Student: Which surface does this nanobody cover on its target, a helix-turn-helix DNA binding domain protein?

The target sequence is: MTSLPTHITTEQRRTALRALGLPPALVQTVTVHQGDGVTAALYVLDREGRRIQHGDRTLTADVSIPAAEEVNTS

The starting binder is: EVQLVESGGRLVRTGGSLRLSCAASGYTDSITLMGWFRQAPGKEREVVAAIYWNFGSTWYADSVKGRFTISRDNAKNTVYLQMNSLKPEDTAVYYCARYDVGVDDDSLDGARRYWGQGTQVTVSS

This is the structural model for those sequences.
Amino acid sequence: MTSLPTHITTEQRRTALRALGLPPALVQTVTVHQGDGVTAALYVLDREGRRIQHGDRTLTADVSIPAAEEVNTS
Amino acid sequence: EVQLVESGGRLVRTGGSLRLSCAASGYTDSITLMGWFRQAPGKEREVVAAIYWNFGSTWYADSVKGRFTISRDNAKNTVYLQMNSLKPEDTAVYYCARYDVGVDDDSLDGARRYWGQGTQVTVSS
Repeated sequence: MTSLPTHITTEQRRTALRALGLPPALVQTVTVHQGDGVTAALYVLDREGRRIQHGDRTLTADVSIPAAEEVNTS
Repeated sequence: EVQLVESGGRLVRTGGSLRLSCAASGYTDSITLMGWFRQAPGKEREVVAAIYWNFGSTWYADSVKGRFTISRDNAKNTVYLQMNSLKPEDTAVYYCARYDVGVDDDSLDGARRYWGQGTQVTVSS
């Protein structure tokens, strides 16, 4: 078993995003809420498919991806 | 091949309402972002509203928040833009756009991009 990492590689980050079904190129941020799901800020694109800057901010849409239902009511 | 067909643009009075449609031919299994752009004469094209198809999450420009609503019909691969409380400043050609981004795409350069031909919206005083 390895110790806690001191650094995370680009490929580690991309692999984690792909595992969540998120194309890495679209994701500004992602938050995993254990037991509840995932939220993310995904880029809004201009006509040329590029990120859009307004001042010092890059435009994003907030997405919420709920956790799969694991336990039904009895 | 994906093709986008906009419809619904017409002349309306200030304060009126209008719904634009953008039908796409073809299926997608990727992450799909759809949006509406507009361009008024002599002005640069601006993004008005966008929707992440897979999640239903939306984004709106400040100039249209509270007045415009973007929505989708999954069965028809169609995006709608409901425009309420229209102002003369909303007069423009409105374009539908679609971006298909694969999970394996490491950059946005790999995304497939599609645009419609535009539909004219004119808001009279």

Tutor: It covers a helical patch bearing target Arg14, Arg18 and Leu26, largely hydrophobic strands around Leu42 and Val63, and a loop where Leu45 precedes the charged Asp46, Arg47 and Glu48. All structures and outcomes here are computed predictions, with no assay behind them. Numbering is sequential along each chain, not by an antibody scheme. Each trial edits the best binder so far, called the parent.

Student: Trial 1 is p.Tyr99Arg in CDR3. The tyrosine lies against target Leu45, Arg47 and Gly49 and hydrogen-bonds to the Asp46 backbone. What happens?

Tutor: The variant is predicted to bind worse. Arginine still reaches target Leu45 and Gly49 but loses the hydrogen bond and the Arg47 contact. A flexible, positive side chain probably fits this loop less well than a ring.

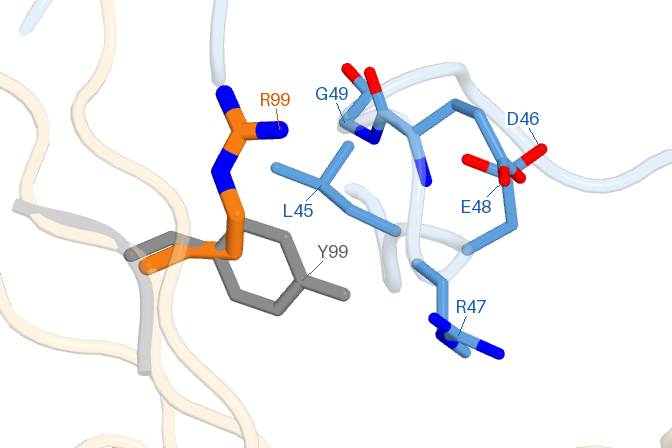
The p.Tyr99Arg edit beside target Leu45 through Gly49, with the old side chain gray, the new one orange and target residues blue. These views use one predicted model apiece and draw its polar contacts as dashes; the text goes by what most predictions agree on, which may be fewer bonds.

Student: Trial 2 replaces that same tyrosine through p.Tyr99Thr and adds p.Val101Ile, where the CDR3 valine touches target Pro23 and Leu26.

Tutor: By the model, this pair is less likely to bind. Isoleucine keeps the valine's partners, while threonine retains only target Leu45. The missing ring is the likelier cause, though the edits are not separated.

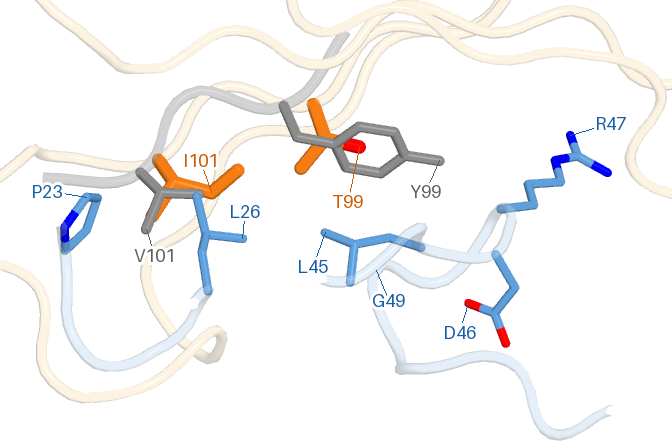
The p.Tyr99Thr and p.Val101Ile edits with target Pro23, Leu26, Leu45 and Asp46.

Student: What about trial 3, p.Ser107Asn? This CDR3 serine only grazes target Ala25.

Tutor: Predicted binding is about the same. Asparagine makes equally little contact, which suggests a peripheral position.

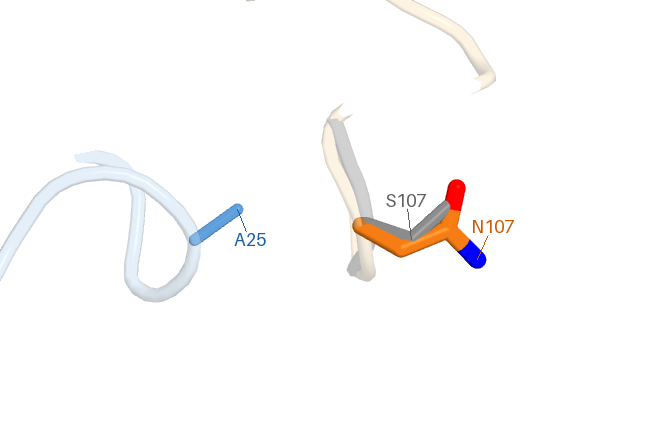
The p.Ser107Asn edit near target Ala25.

Student: Trial 4 is p.Arg113Lys, at a CDR3 arginine resting on target Glu48.

Tutor: The prediction hardly moves. Lysine touches target Glu48 and Gly49, and binder Arg45 gains a salt bridge to that glutamate. One long, positive side chain apparently substitutes for another.

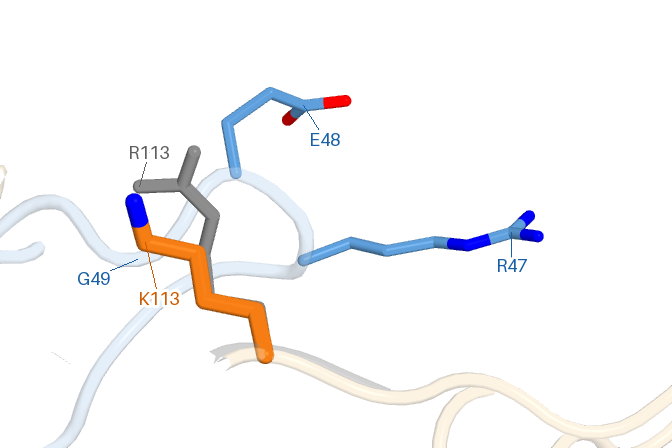
The p.Arg113Lys edit beside target Arg47, Glu48 and Gly49.

Student: In trial 5, p.Ile31Val shortens a CDR1 residue that contacts target Pro23 and Leu26.

Tutor: It is about as likely to bind as the parent, by the model. Valine keeps both hydrophobic contacts, so the extra carbon seems dispensable.

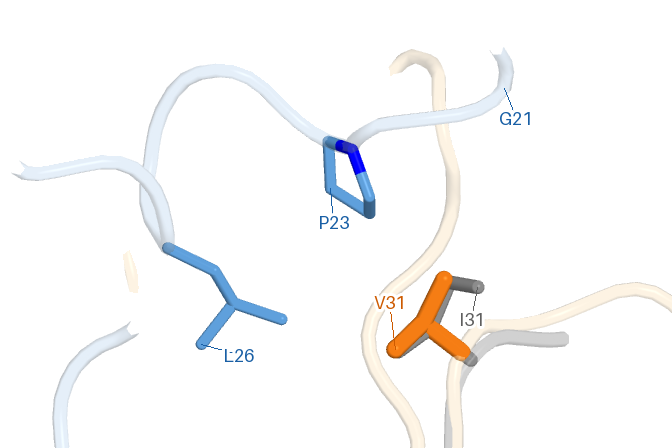
The p.Ile31Val edit with target Gly21, Pro23 and Leu26.

Student: Trial 6 combines p.Ser107Met, at the edge of target Ala25, with p.Arg113His, against target Glu48.

Tutor: Predicted binding stays level. Both new residues keep the old contacts. Elsewhere, binder Phe55 and Trp59 gain packing, while binder Ile31 loses its contacts and Ser57 its hydrogen bond, so the shifts may cancel.

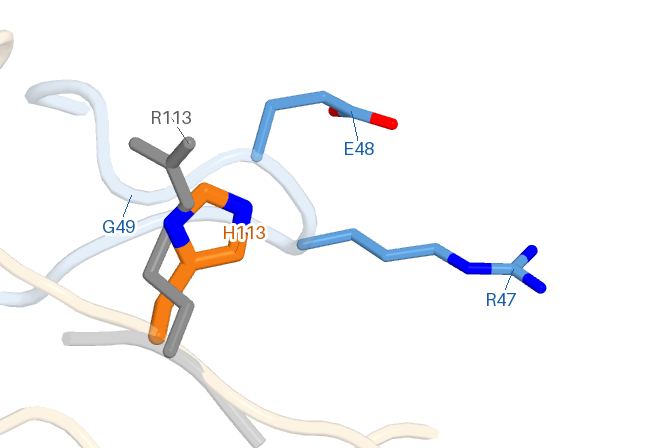
The p.Arg113His edit beside target Arg47, Glu48 and Gly49.

Student: Trial 7 has p.Phe55Tyr, p.Asp105Met and p.Arg113Phe. The CDR2 phenylalanine sits on target Leu42, Val63 and Ile65. In CDR3, the aspartate skims target Pro24 and Ala25, and the arginine meets Glu48.

Tutor: Together they are predicted to bind worse. Tyrosine keeps the strand contacts, methionine makes a backbone-to-backbone hydrogen bond with target Ala25, and the new phenylalanine touches target Glu48 and Gly49. However, binder Leu108 leaves target Leu26. That lost hydrophobic packing may matter, but no single edit can be blamed.

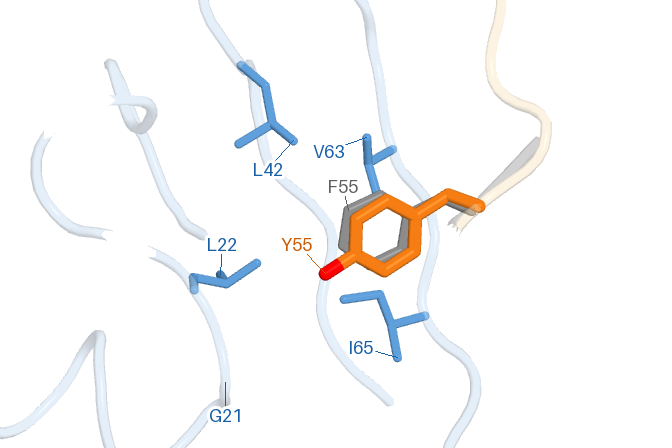
The p.Phe55Tyr edit with target Leu22, Leu42, Val63 and Ile65.

Student: Trial 8 pairs p.Thr28Ser, at a CDR1 position without a lasting target contact, with p.Tyr99His, at the ring lying on the target's Leu45 loop.

Tutor: The model finds little difference. Histidine keeps target Leu45, Arg47 and the hydrogen bond to the Asp46 backbone. A polar ring seems to preserve what arginine and threonine cannot. The starting design remains the parent.

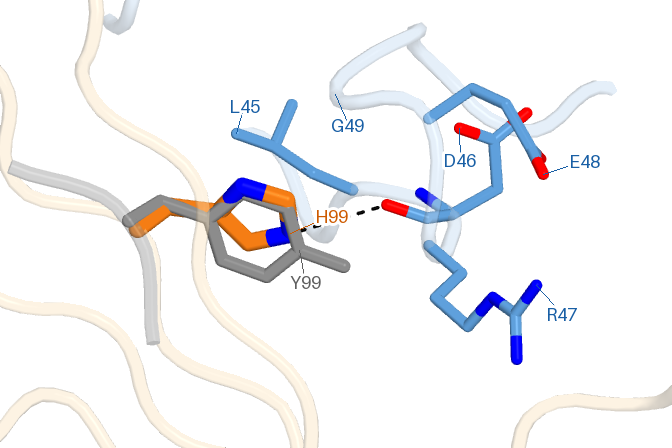
The p.Tyr99His edit beside target Leu45 through Gly49.

Student: Trial 9 is p.Ala111Leu. This CDR3 alanine has no consistent contact with the target.

Tutor: This variant is predicted to bind better and becomes the parent. Leucine reaches target Leu45 and Gly49, probably burying surface that alanine is too short to cover. Binder Phe55 and Trp59 also gain packing and Asp105 gains a backbone hydrogen bond, although binder Ile31 loses its contacts.

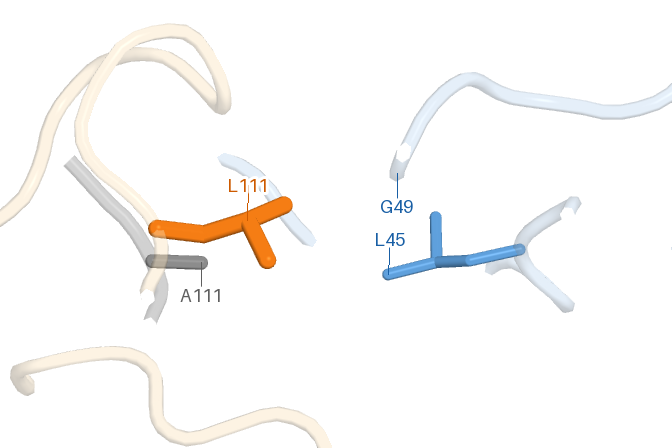
The p.Ala111Leu edit with target Leu45 and Gly49.

Student: Trial 10 is p.Phe55Tyr alone. The phenylalanine now touches target Leu22 as well as Leu42, Val63 and Ile65.

Tutor: Binding is less likely, by the model. Tyrosine keeps those partners and adds a hydrogen bond to the target Gly21 backbone, so the contacts do not explain the decline.

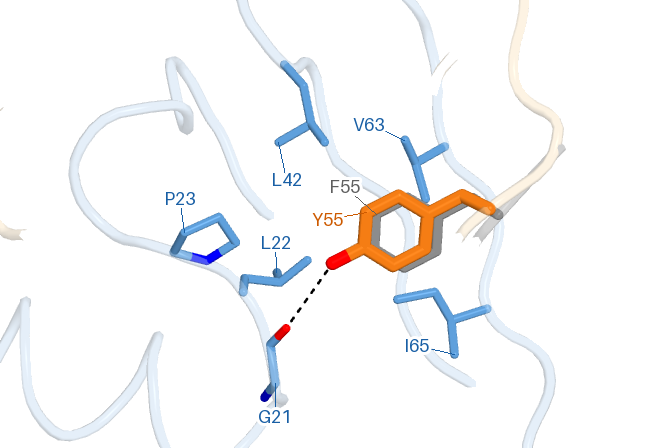
The p.Phe55Tyr edit with target Gly21, Leu22, Leu42, Val63 and Ile65.

Student: Trial 11 joins p.Phe55Tyr, on that same patch, with p.Gly102Lys and p.Asp106Glu in CDR3. The glycine brushes target Pro23. The aspartate forms salt bridges with target Arg14 and Arg18 but lies near Glu11.

Tutor: The combination is predicted to bind better, and all three edits enter the parent. Tyrosine lacks the contact with target Leu22, and lysine scarcely meets Pro23. Glutamate keeps both salt bridges without the close approach to target Glu11. Reduced repulsion between negative charges is a plausible reason, but that edit is not isolated.

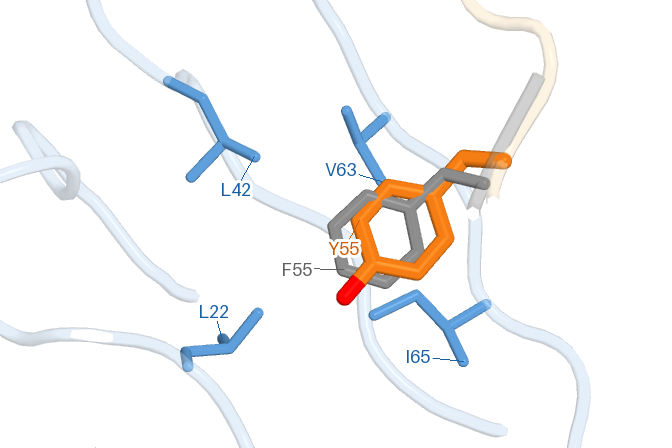
The p.Phe55Tyr edit among target Leu22, Leu42, Val63 and Ile65.

Student: Trial 12, p.Tyr99Phe, removes a hydroxyl. In this parent, the tyrosine touches target Leu45 and Gly49 and bonds to the Asp46 backbone.

Tutor: Predicted binding is essentially unchanged, and tyrosine stays. Phenylalanine retains only target Leu45. Alongside the histidine result, this suggests that the ring matters more than the hydrogen bond.

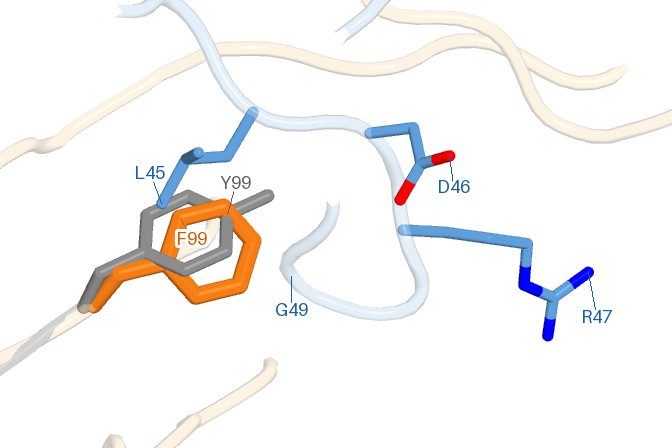
The p.Tyr99Phe edit with target Leu45, Asp46, Arg47 and Gly49.

Student: Trial 13 makes p.Tyr52Leu and p.Ser57Tyr in CDR2. The old tyrosine rests on target Leu42 and Ala61 and hydrogen-bonds to the Tyr43 backbone. The serine touches target Val63 and bonds to the Asp62 backbone.

Tutor: The design is far less likely to bind, by the model. It has no reliable placement on the target, so new contacts cannot be read. Removing one ring and inserting another at a small residue may spoil the fit against the strands.

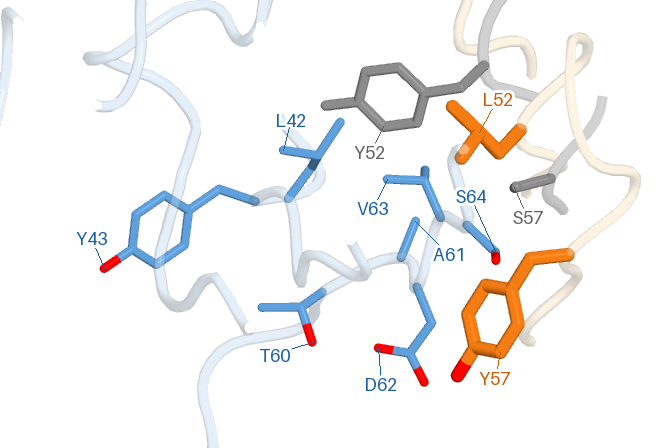
The p.Tyr52Leu and p.Ser57Tyr edits with target Leu42, Tyr43 and Thr60 through Ser64.

Student: And trial 14, p.Tyr52Trp, at the same tyrosine on target Leu42, Tyr43 and Ala61?

Tutor: It is predicted to bind far worse. Tryptophan touches target Leu26, Leu42 and Val63 but loses the Tyr43 hydrogen bond, and binder Ser57 loses its bond too. The site appears to depend on tyrosine's size and hydroxyl, which a larger ring cannot reproduce.

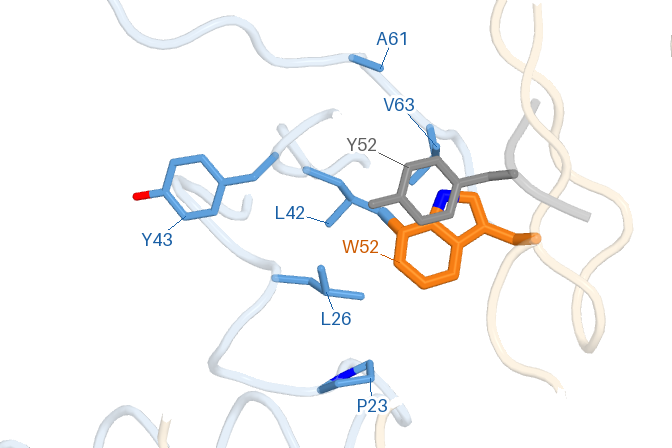
The p.Tyr52Trp edit with target Leu26, Leu42, Tyr43, Ala61 and Val63.

Student: Trial 15 is p.Val103Pro, at a CDR3 valine nestled against target Arg18, Gly21 and Pro23.

Tutor: The model predicts worse binding. A backbone hydrogen bond to target Arg18 replaces that packing and apparently does not compensate. Proline may also restrict the loop's shape.

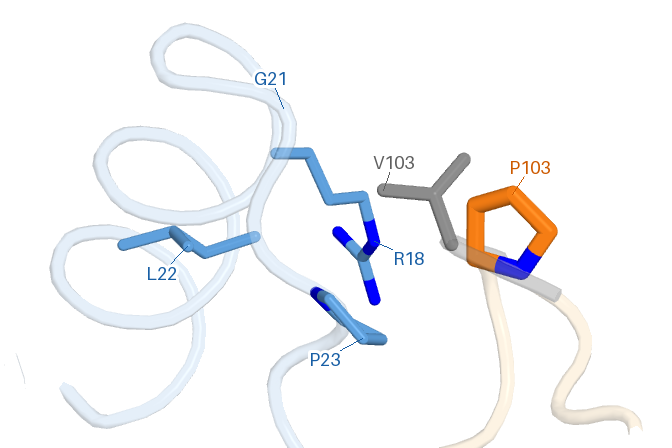
The p.Val103Pro edit near target Arg18, Gly21, Leu22 and Pro23.

Student: Trial 16 combines p.Val101Thr and p.Asp104Ser in CDR3. The valine covers target Pro23 and Leu26, while the aspartate only just reaches Arg18.

Tutor: This pair is less likely to bind, by the model. Threonine loses target Leu26 and merely grazes Pro23, while serine remains marginal. A hydroxyl on that hydrophobic patch is the likelier problem, though both edits could contribute.

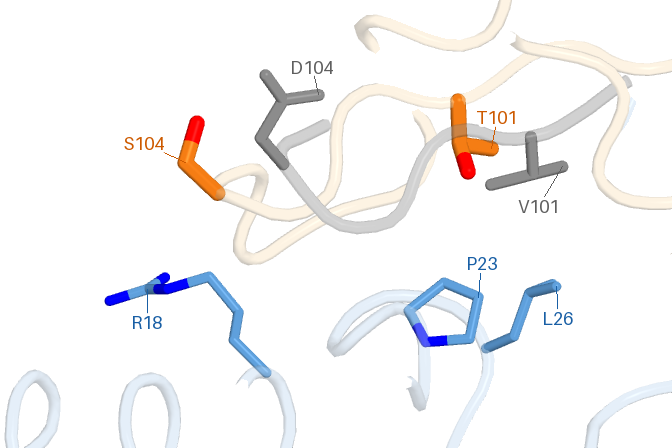
The p.Val101Thr and p.Asp104Ser edits with target Arg18, Pro23 and Leu26.

Student: Trial 17 has p.Ser57Ile, p.Tyr99Glu and p.Asp104Gln. On the target, the serine meets Asp62 and Val63, the tyrosine meets Leu45, Asp46 and Gly49, and the aspartate skims Arg18.

Tutor: Predicted binding is far worse, and the model cannot place the binder with confidence. Isoleucine may crowd the strand, and glutamate replaces a ring with negative charge near target Asp46 and Glu48. Neither explanation is tested alone.

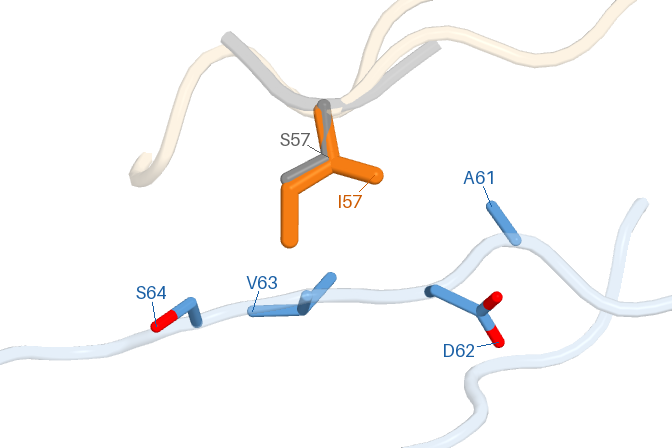
The p.Ser57Ile edit, laid onto the parent's pose, with target Ala61 through Ser64.

Student: Trial 18 pairs p.Leu33Phe, at a CDR1 leucine touching target Leu45, with p.Ser57Gly, at the serine that bonds to target Asp62 and touches Val63.

Tutor: The result is more likely to bind, by the model, and both edits are kept. Phenylalanine spans target Val44 and Leu45, while glycine gives up the hydrogen bond and makes only faint contact. Binder Ile31 regains target Pro23 and Leu26, and binder Tyr52 reaches target Val63, though some packing is lost elsewhere. Broader hydrophobic coverage, more room beside the strand, or both may be responsible.

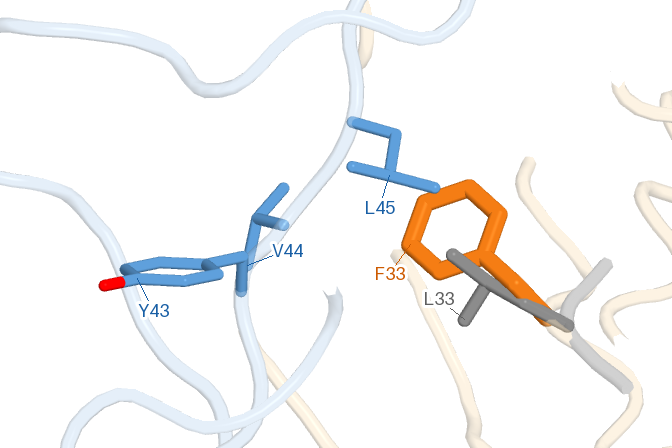
The p.Leu33Phe edit with target Tyr43, Val44 and Leu45.

Student: Which design is best overall?

Tutor: The one carrying p.Leu33Phe, p.Phe55Tyr, p.Ser57Gly, p.Gly102Lys, p.Asp106Glu and p.Ala111Leu. It is predicted to bind far better than the start, with a confidently modelled interface.

Its sequence is: EVQLVESGGRLVRTGGSLRLSCAASGYTDSITFMGWFRQAPGKEREVVAAIYWNYGGTWYADSVKGRFTISRDNAKNTVYLQMNSLKPEDTAVYYCARYDVKVDDESLDGLRRYWGQGTQVTVSS

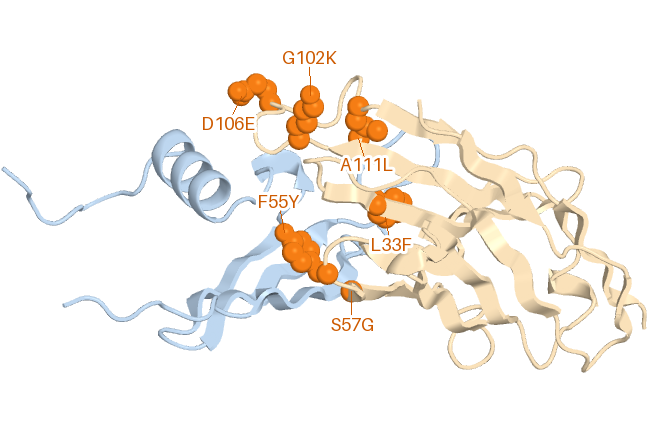
The whole final complex, with the target pale blue, the binder pale orange and side chains that differ from the start as orange spheres.

Student: What does this target want from a binder?

Tutor: On the target's strands, the predictions favor aromatic binder residues: Tyr52, with its hydrogen bond to the target backbone, Trp59, and a ring at 55. Tyrosine at 55 is unfavorable alone and is carried forward only in combination. Binder position 57 seems best kept small, although every edit there comes with others.

Around target Leu45, they favor a ring at binder 99, leucine at 111, which is the only improvement isolated by a single edit, and Phe33 together with Gly57. Binder Phe37 and Trp115 add framework contacts with target Arg47, while binder Arg113 pairs with target Glu48.

On the helical side, they favor hydrophobic side chains at binder 31, 101, 103 and 108, around target Pro23 and Leu26, and an acidic residue at binder 106 facing target Arg14 and Arg18. They argue against replacing binder Tyr52, losing the ring at 99 or putting proline at 103, and, less certainly, against bulk at 57 or a polar side chain at 101.